User: The target is an alpha/beta hydrolase family protein from Eubacterium ventriosum: MAAKNNFPIEKLVLFYPALCIPDDARAGKMMMAKFDPQNVPDTFRCGLMKLGCCYAMDVMQMDAFAEIKNYAGRVCIVHGTKDKIVDVSYAKRAAEAYKSTMPIGMQDSKRVQLHFIDGGGHMFSKKHDVIAMKLLKEFAAKHE

The starting design is a 68-residue minibinder: RRLTFTVNDGGFRYEITVDADDDPRVVAVSDSPYVRLRVEKLSPDARRFQVRARTPFGTAVFIFRLPN

A model of the two together, with the target as the first chain:
């Protein structure tokens, strides 16, 4: 059963979505971790995480931008302009991917909203989290 | 009726189960220690829910509207 046809999911909100992960993994990188993509170790550390080679090999095969197109509802993306883990270009690319599967007659602003938090990094600070939560509440409350 | 959605969020998997019967319920679970899930009602009639999934790679918030 295709998720985009399930009317229970009214809206989707994404904070700093890491759509770079498949590209990074194929290049032997995951956040600050590095590895040989042709010979992934059994386990590796990624920040405070301990990840297995099966995880890295699985995400290497993903096409993140094709997968996000499967949702046909309304999307709100919030991203920090100084995110050093996920470049802002990925948020822009995600917005374009969502628009490419927009229902006929829907305006671009109703399909996807893209909000940048000036100076925000990856994993929002308390100050920036307040901004993101306000945007979430406003987006969730819209009647349409 | 009961529907289960499996989400692959940057390689982190979790499931959201929606039960839209007379006593509507939403449950979110994951086997991953790196996924934090929170379910919250958004309306008094329990027909709108929010599921917030936090991973080290990002936060996704699913807003559900259940049919009567």
């Amino acid at each position: 059963m295709a998720a985009k046809n399930n009317f229970p999911i009214e809206k989707l909100v994404l904070f700093y979505p890491a759509l770079c992960i498949p590209d990074d993994a194929r290049a032997g990188k995951m956040m600050m971790a590095k590895f040989d993509p042709q010979n992934v170790p059994d386990t590796f550390r990624c920040g405070l995480m301990k990840l297995g080679c099966c995880y890295a090999m699985d995400v290497m095969q993903m096409d993140a931008f094709a997968e996000i197109k499967n949702y046909a509802g309304r999307v709100c993306i919030v991203h920090g302009t100084k995110d050093k883990i996920v470049d802002v270009s990925y948020a822009k690319r995600a917005a374009e991917a969502y628009k490419s599967t927009m229902p006929i007659g829907m305006q671009d602003s109703k399909r996807v909203q893209l909000h940048f938090i000036d100076g925000g990094g990856h994993m929002f600070s308390k100050k920036h989290d307040v901004i993101a939560m306000k945007l979430l509440k406003e987006f969730a409350a819209k009647h349409e | 009726r009961r529907l289960t959605f499996t989400v692959n969020d940057g390689g982190f998997r979790y499931e959201i189960t929606v039960d839209a019967d007379d006593d509507p319920r939403v449950v979110a679970v994951s086997d991953s220690p790196y996924v934090r899930l929170r379910v919250e009602k958004l309306s008094p009639d329990a027909r709108r829910f929010q599921v917030r999934a936090r991973t080290p790679f990002g936060t996704a918030v699913f807003i559900f509207r259940l049919p009567n």

How does it sit on the target?

Advisor: All structures and effects described here come from computation, with no experimental measurement. The binder's sixth strand pairs with a target strand: binder Thr59, Val61, Ile63 and Arg65 form backbone hydrogen bonds along the stretch from target Phe15 to Pro8. In the preceding loop, binder Phe57 nestles among target Ala18, Ile21, Met30, Met31, Cys46 and Met49. Binder Phe12 lies against target Met49, Leu51 and Tyr55. Salt bridges join binder Arg13 to target Asp58, and binder Arg48 and Arg65 to target Glu10.

User: What does Y34K do in the binder?

Advisor: It is predicted to leave binding about the same. The loop tyrosine touches target Met49 and hydrogen-bonds to the Lys50 backbone. Lysine loses that bond but lies against both Met49 and Leu51, perhaps an even trade. The starting design remains the incumbent, the best so far.

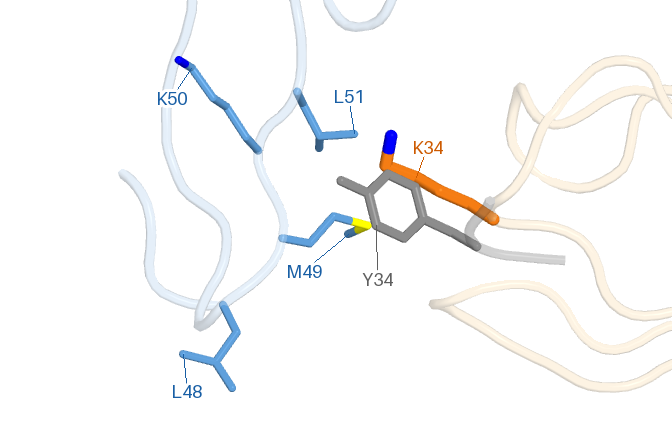
Y34K, with the old side chain gray, the new one orange, and target Leu48, Met49, Lys50 and Leu51 blue. The close-ups each come from a single predicted structure, whose polar contacts are dashed; the text counts only contacts that most of the models share.

User: What about F57W together with I63R?

Advisor: This mutant is predicted to bind far more weakly and is dropped. Tryptophan keeps most of the phenylalanine's neighbours and gains a backbone bond to target His122, but loses Met30 and the backbone bond with Ala18. Binder Arg63 keeps the strand pairing while placing a positive charge beside target Lys11. The salt bridges of binder Arg13 and Arg48 disappear. Crowding and charge repulsion are both plausible, and neither substitution can be singled out.

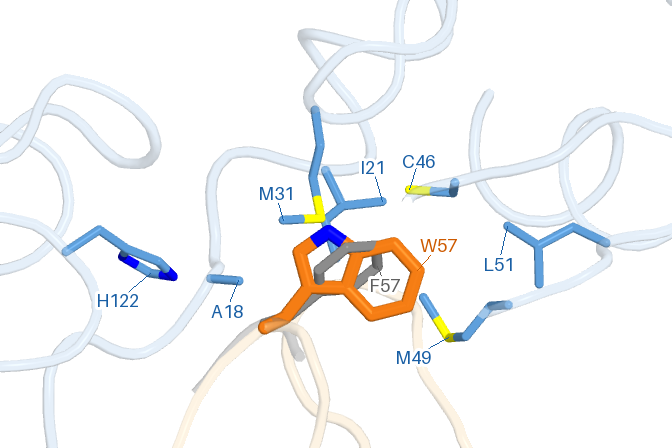
F57W among target Ala18, Ile21, Met31, Cys46, Met49 and His122.

User: How does T59V fare?

Advisor: It is predicted to strengthen binding, and this mutant becomes the incumbent. Both residues pair with the backbone of target Phe15 and rest against that residue. Valine replaces a hydroxyl with a methyl, which probably suits the aromatic neighbour better. The backbone of binder Phe57 also gains a hydrogen bond to target His122.

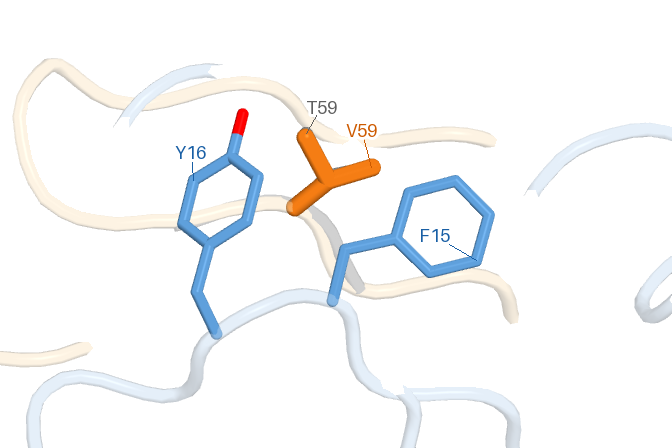
T59V beside target Phe15 and Tyr16.

User: And V59T with I63V?

Advisor: The pair is predicted to bind worse, so Val59 and Ile63 stay. Binder position 59 still meets target Phe15, and position 63 still meets Glu10, Lys11 and Ala140. Restoring threonine undoes the previous gain and likely explains at least part of the loss. Whether the shorter side chain at 63 also costs something is unresolved.

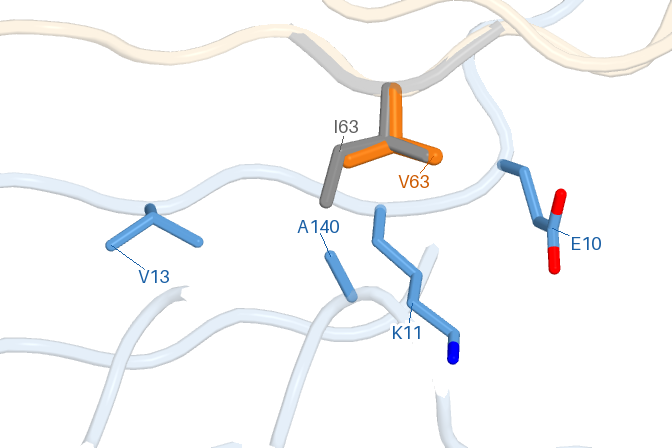
I63V near target Glu10, Lys11, Val13 and Ala140.

User: What happens with Y34G?

Advisor: Predicted binding hardly moves, and the incumbent stands. Glycine gives up the tyrosine's contacts with target Met49 and Lys50, and binder Phe12 loses touch with target Leu51 and Tyr55. Taken with Y34K, this suggests the tyrosine is dispensable.

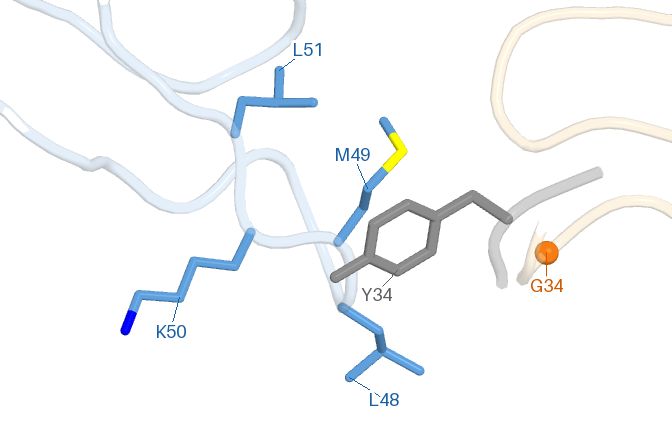
Y34G beside the target stretch from Leu48 to Leu51.

User: What does F62V do on the sixth strand?

Advisor: The mutant is predicted to bind about as well as the incumbent, which keeps Phe62. The ring rests on target Leu12, whereas valine meets Ile9. Elsewhere, binder Phe5 and Ile16 reach target Phe7 while other contacts lapse, so gains and losses may cancel.

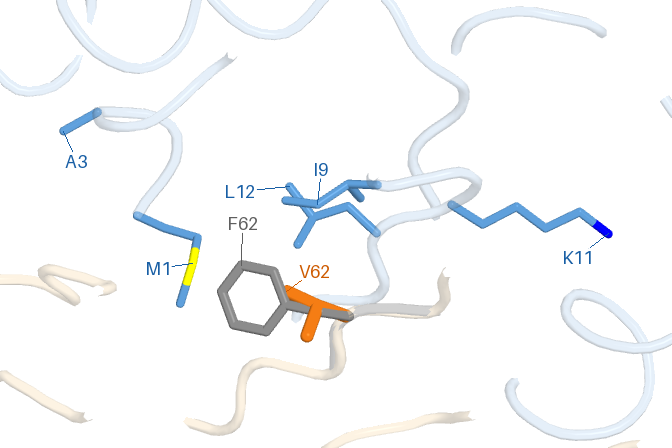
F62V with target Met1, Ala3, Ile9, Lys11 and Leu12.

User: And R52L, on the fifth strand?

Advisor: No real change in binding is predicted, so Arg52 stays. Arginine and leucine alike only graze Met133 on a target helix. A hydrophobic side chain presumably gains little when it has so little to lie against.

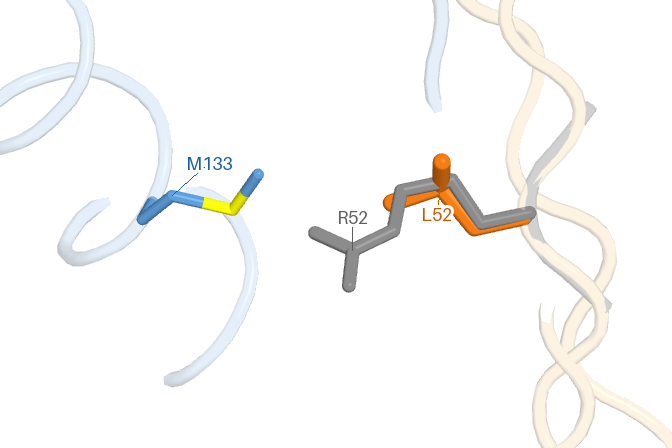
R52L near target Met133.

User: How about F5Y, on the first strand?

Advisor: It is predicted to be neutral for binding and is not kept. In the incumbent, binder Phe5 lies against target Asn6 and Pro8, while tyrosine meets Phe7 and Ile9. The ring thus changes partners within the target's N-terminal loop, with no apparent benefit from the added hydroxyl.

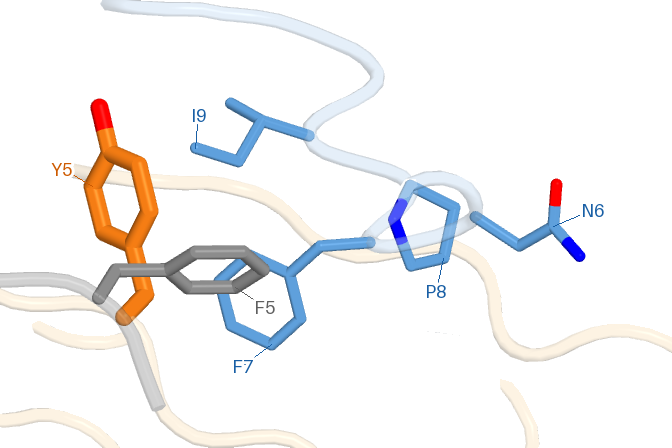
F5Y beside target Asn6, Phe7, Pro8 and Ile9.

User: What comes of R65N?

Advisor: Binding is predicted to stay level, and the incumbent is unchanged. Asparagine loses the salt bridge to target Glu10 but still touches that residue and keeps the backbone bond with Pro8. The bridge seems to add little, as is common for charge pairs that compete with water.

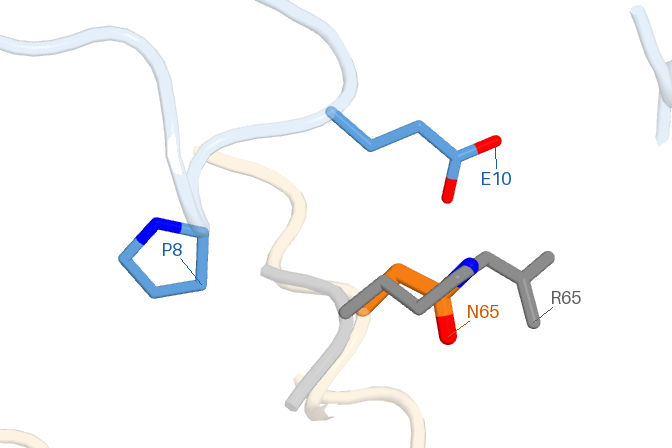
R65N beside target Pro8 and Glu10.

User: And V7I?

Advisor: Predicted binding is much the same, so Val7 remains. This first-strand valine only brushes target Ala2, and isoleucine finds no lasting partner. The position appears too peripheral for an extra carbon to matter.

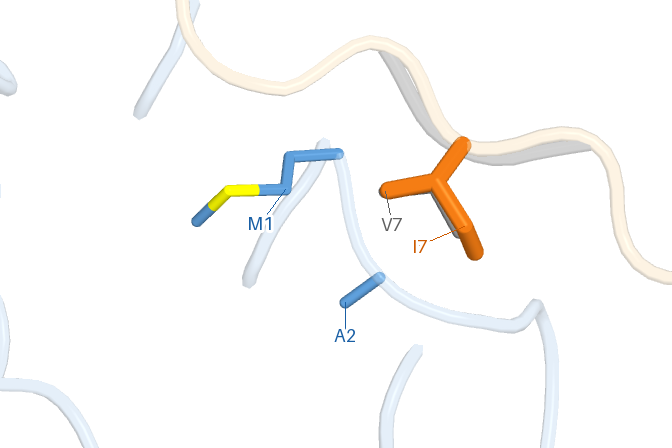
V7I near target Met1 and Ala2.

User: What does F5R do?

Advisor: This mutant is predicted to bind more tightly and becomes the incumbent, carrying Arg5 and Val59. Arginine lies against target Phe7 instead of Asn6 and Pro8. Binder Ile16, Val18 and Phe64 also close around Phe7, though binder Pro67 loses it. Arginine can stack favorably on aromatic rings, but tyrosine also reaches Phe7 without benefit, so the fuller enclosure of that ring may be what counts.

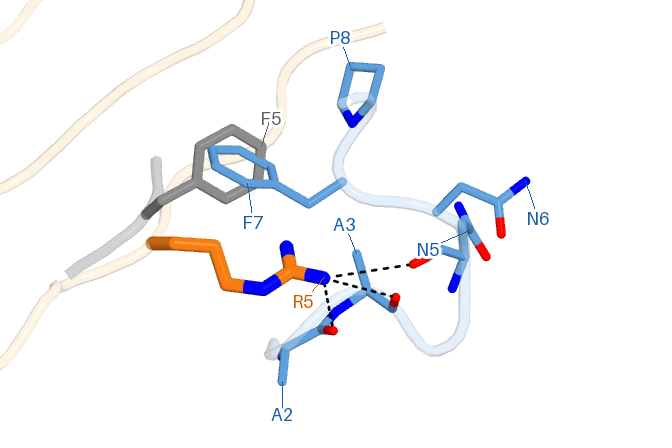
F5R with target Asn5, Asn6, Phe7 and Pro8.

User: How does F64M compare?

Advisor: It is predicted to bind about equally well, and Phe64 is retained. On the sixth strand, methionine preserves the contacts with target Phe7 and Pro8 and loses Ile9. A flexible hydrophobic side chain apparently does most of the ring's work.

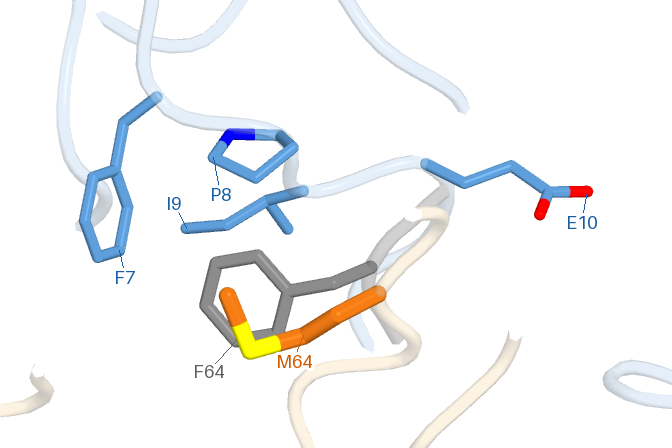
F64M beside target Phe7, Pro8, Ile9 and Glu10.

User: What about P56G combined with R65N?

Advisor: Together they are predicted to strengthen binding, and both enter the incumbent. The loop proline rests on target Met49, whereas glycine only skims Met49 and Met123. Binder Asn65 hydrogen-bonds to target Glu10, giving up the salt bridge and the backbone bond with Pro8. Meanwhile, binder Arg5 gains a hydrogen bond to the backbone of target Phe7 and a contact with Ile9.

Glycine may let the loop carrying binder Phe57 settle more comfortably. However, the neutral result for R65N alone comes from a design without Arg5, so the credit here belongs to the pair.

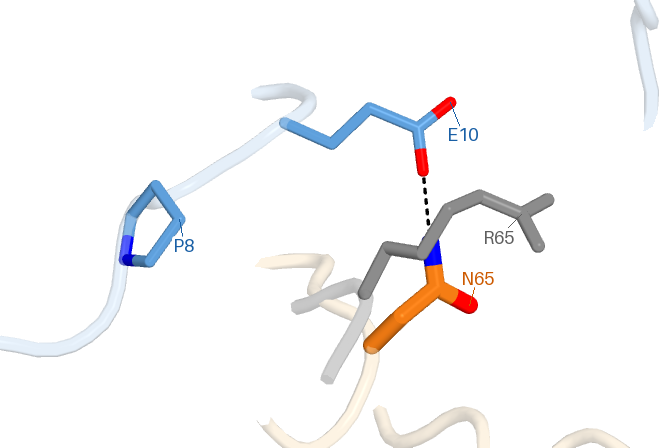
R65N, one of the paired substitutions, with target Pro8 and Glu10.

User: What is the effect of G10A?

Advisor: It makes little difference to predicted binding, so Gly10 stays. Alanine keeps this loop's backbone hydrogen bond to target Tyr55 and adds a contact with Ile21. There seems to be room for a methyl, but little reward for it.

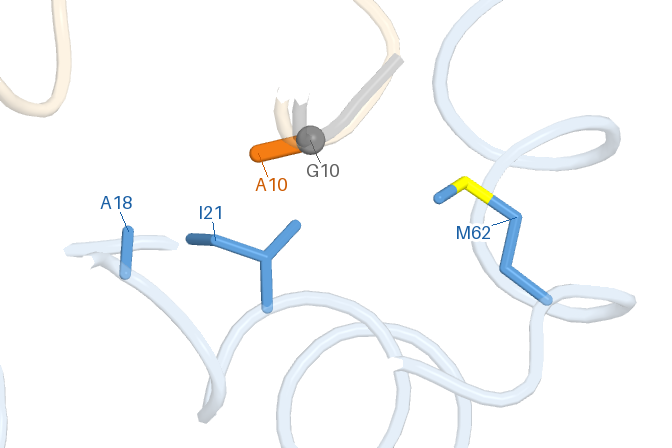
G10A near target Ala18, Ile21 and Met62.

User: And R13L with N65Q?

Advisor: These are predicted to weaken binding, and neither is carried forward. On the second strand, leucine forfeits the salt bridge to target Asp58 and finds nothing stable in its place. Glutamine, one carbon longer than asparagine, loses the hydrogen bond to target Glu10 and scarcely meets it. Either lost polar link could be responsible, or both.

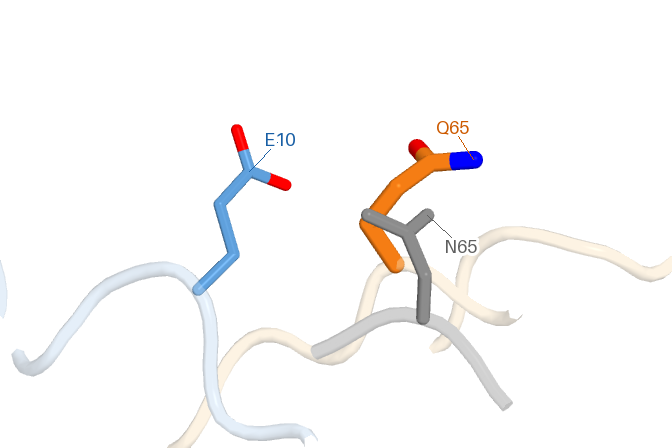
N65Q beside target Glu10.

User: What happens with L3F and R5W?

Advisor: The mutant is predicted to bind far worse, and the incumbent holds. On the first strand, binder Leu3 lies against target Asn5, Asn6 and Phe7, but phenylalanine makes no persistent contact. Tryptophan meets target Ala3, Asn5 and Ile9, losing the arginine's contact and hydrogen bond with Phe7. The binder also shifts, parting its Gly10 and Phe12 from target Tyr55 and its Arg13 from target Asp58. The two bulky rings may not fit around Phe7 together, though their separate effects are unknown.

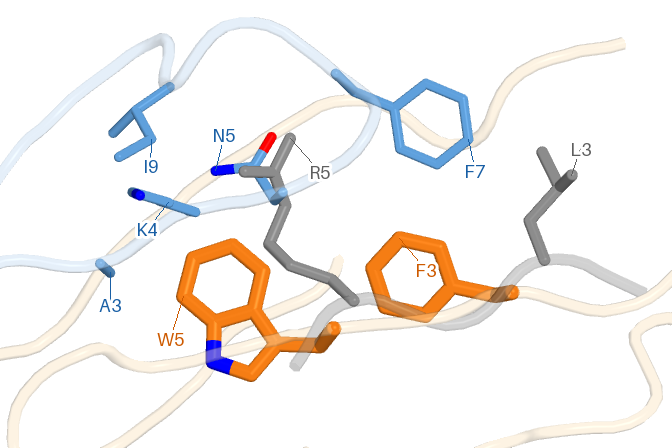
L3F and R5W, with the old binder laid onto the new pose, near target Ala3, Asn5, Phe7 and Ile9.

User: Which design is best overall?

Advisor: The one carrying F5R, P56G, T59V and R65N. It is predicted to bind far more tightly than the start, and its interface is modelled with confidence. Its sequence is: RRLTRTVNDGGFRYEITVDADDDPRVVAVSDSPYVRLRVEKLSPDARRFQVRARTGFGVAVFIFNLPN

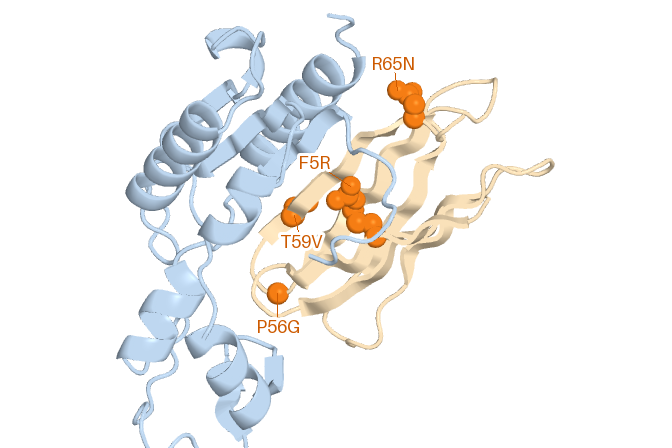
The whole final complex, with the target pale blue, the binder pale orange and the side chains that differ from the start as orange spheres.

User: What does this target want from a binder?

Advisor: The predictions favor a binder strand paired with target Glu10 through Phe15 and carrying nonpolar, beta-branched side chains: Val59 against target Phe15, Val61 against Val13 and Leu136, and Ile63 against Lys11 and Ala140. The cleanest evidence is at 59, where valine outperforms threonine.

They also favor enclosing target Phe7 with binder Leu3, Arg5, Ile16, Val18 and Phe64. Arginine does better than phenylalanine at 5, while methionine can serve at 64. At the strand's other end, the best design keeps binder Phe57 in the methionine-rich patch, with Phe12 against target Tyr55 and Arg13 bridging to target Asp58. Binder Gly56 and Asn65 are favored as a pair.

The substitutions at binder positions 7, 10, 34, 52 and 62 leave predicted binding about level. What the predictions disfavor comes from paired changes: larger rings at 3 and 5, tryptophan at 57 with arginine at 63, and the joint loss of the polar links from 13 and 65.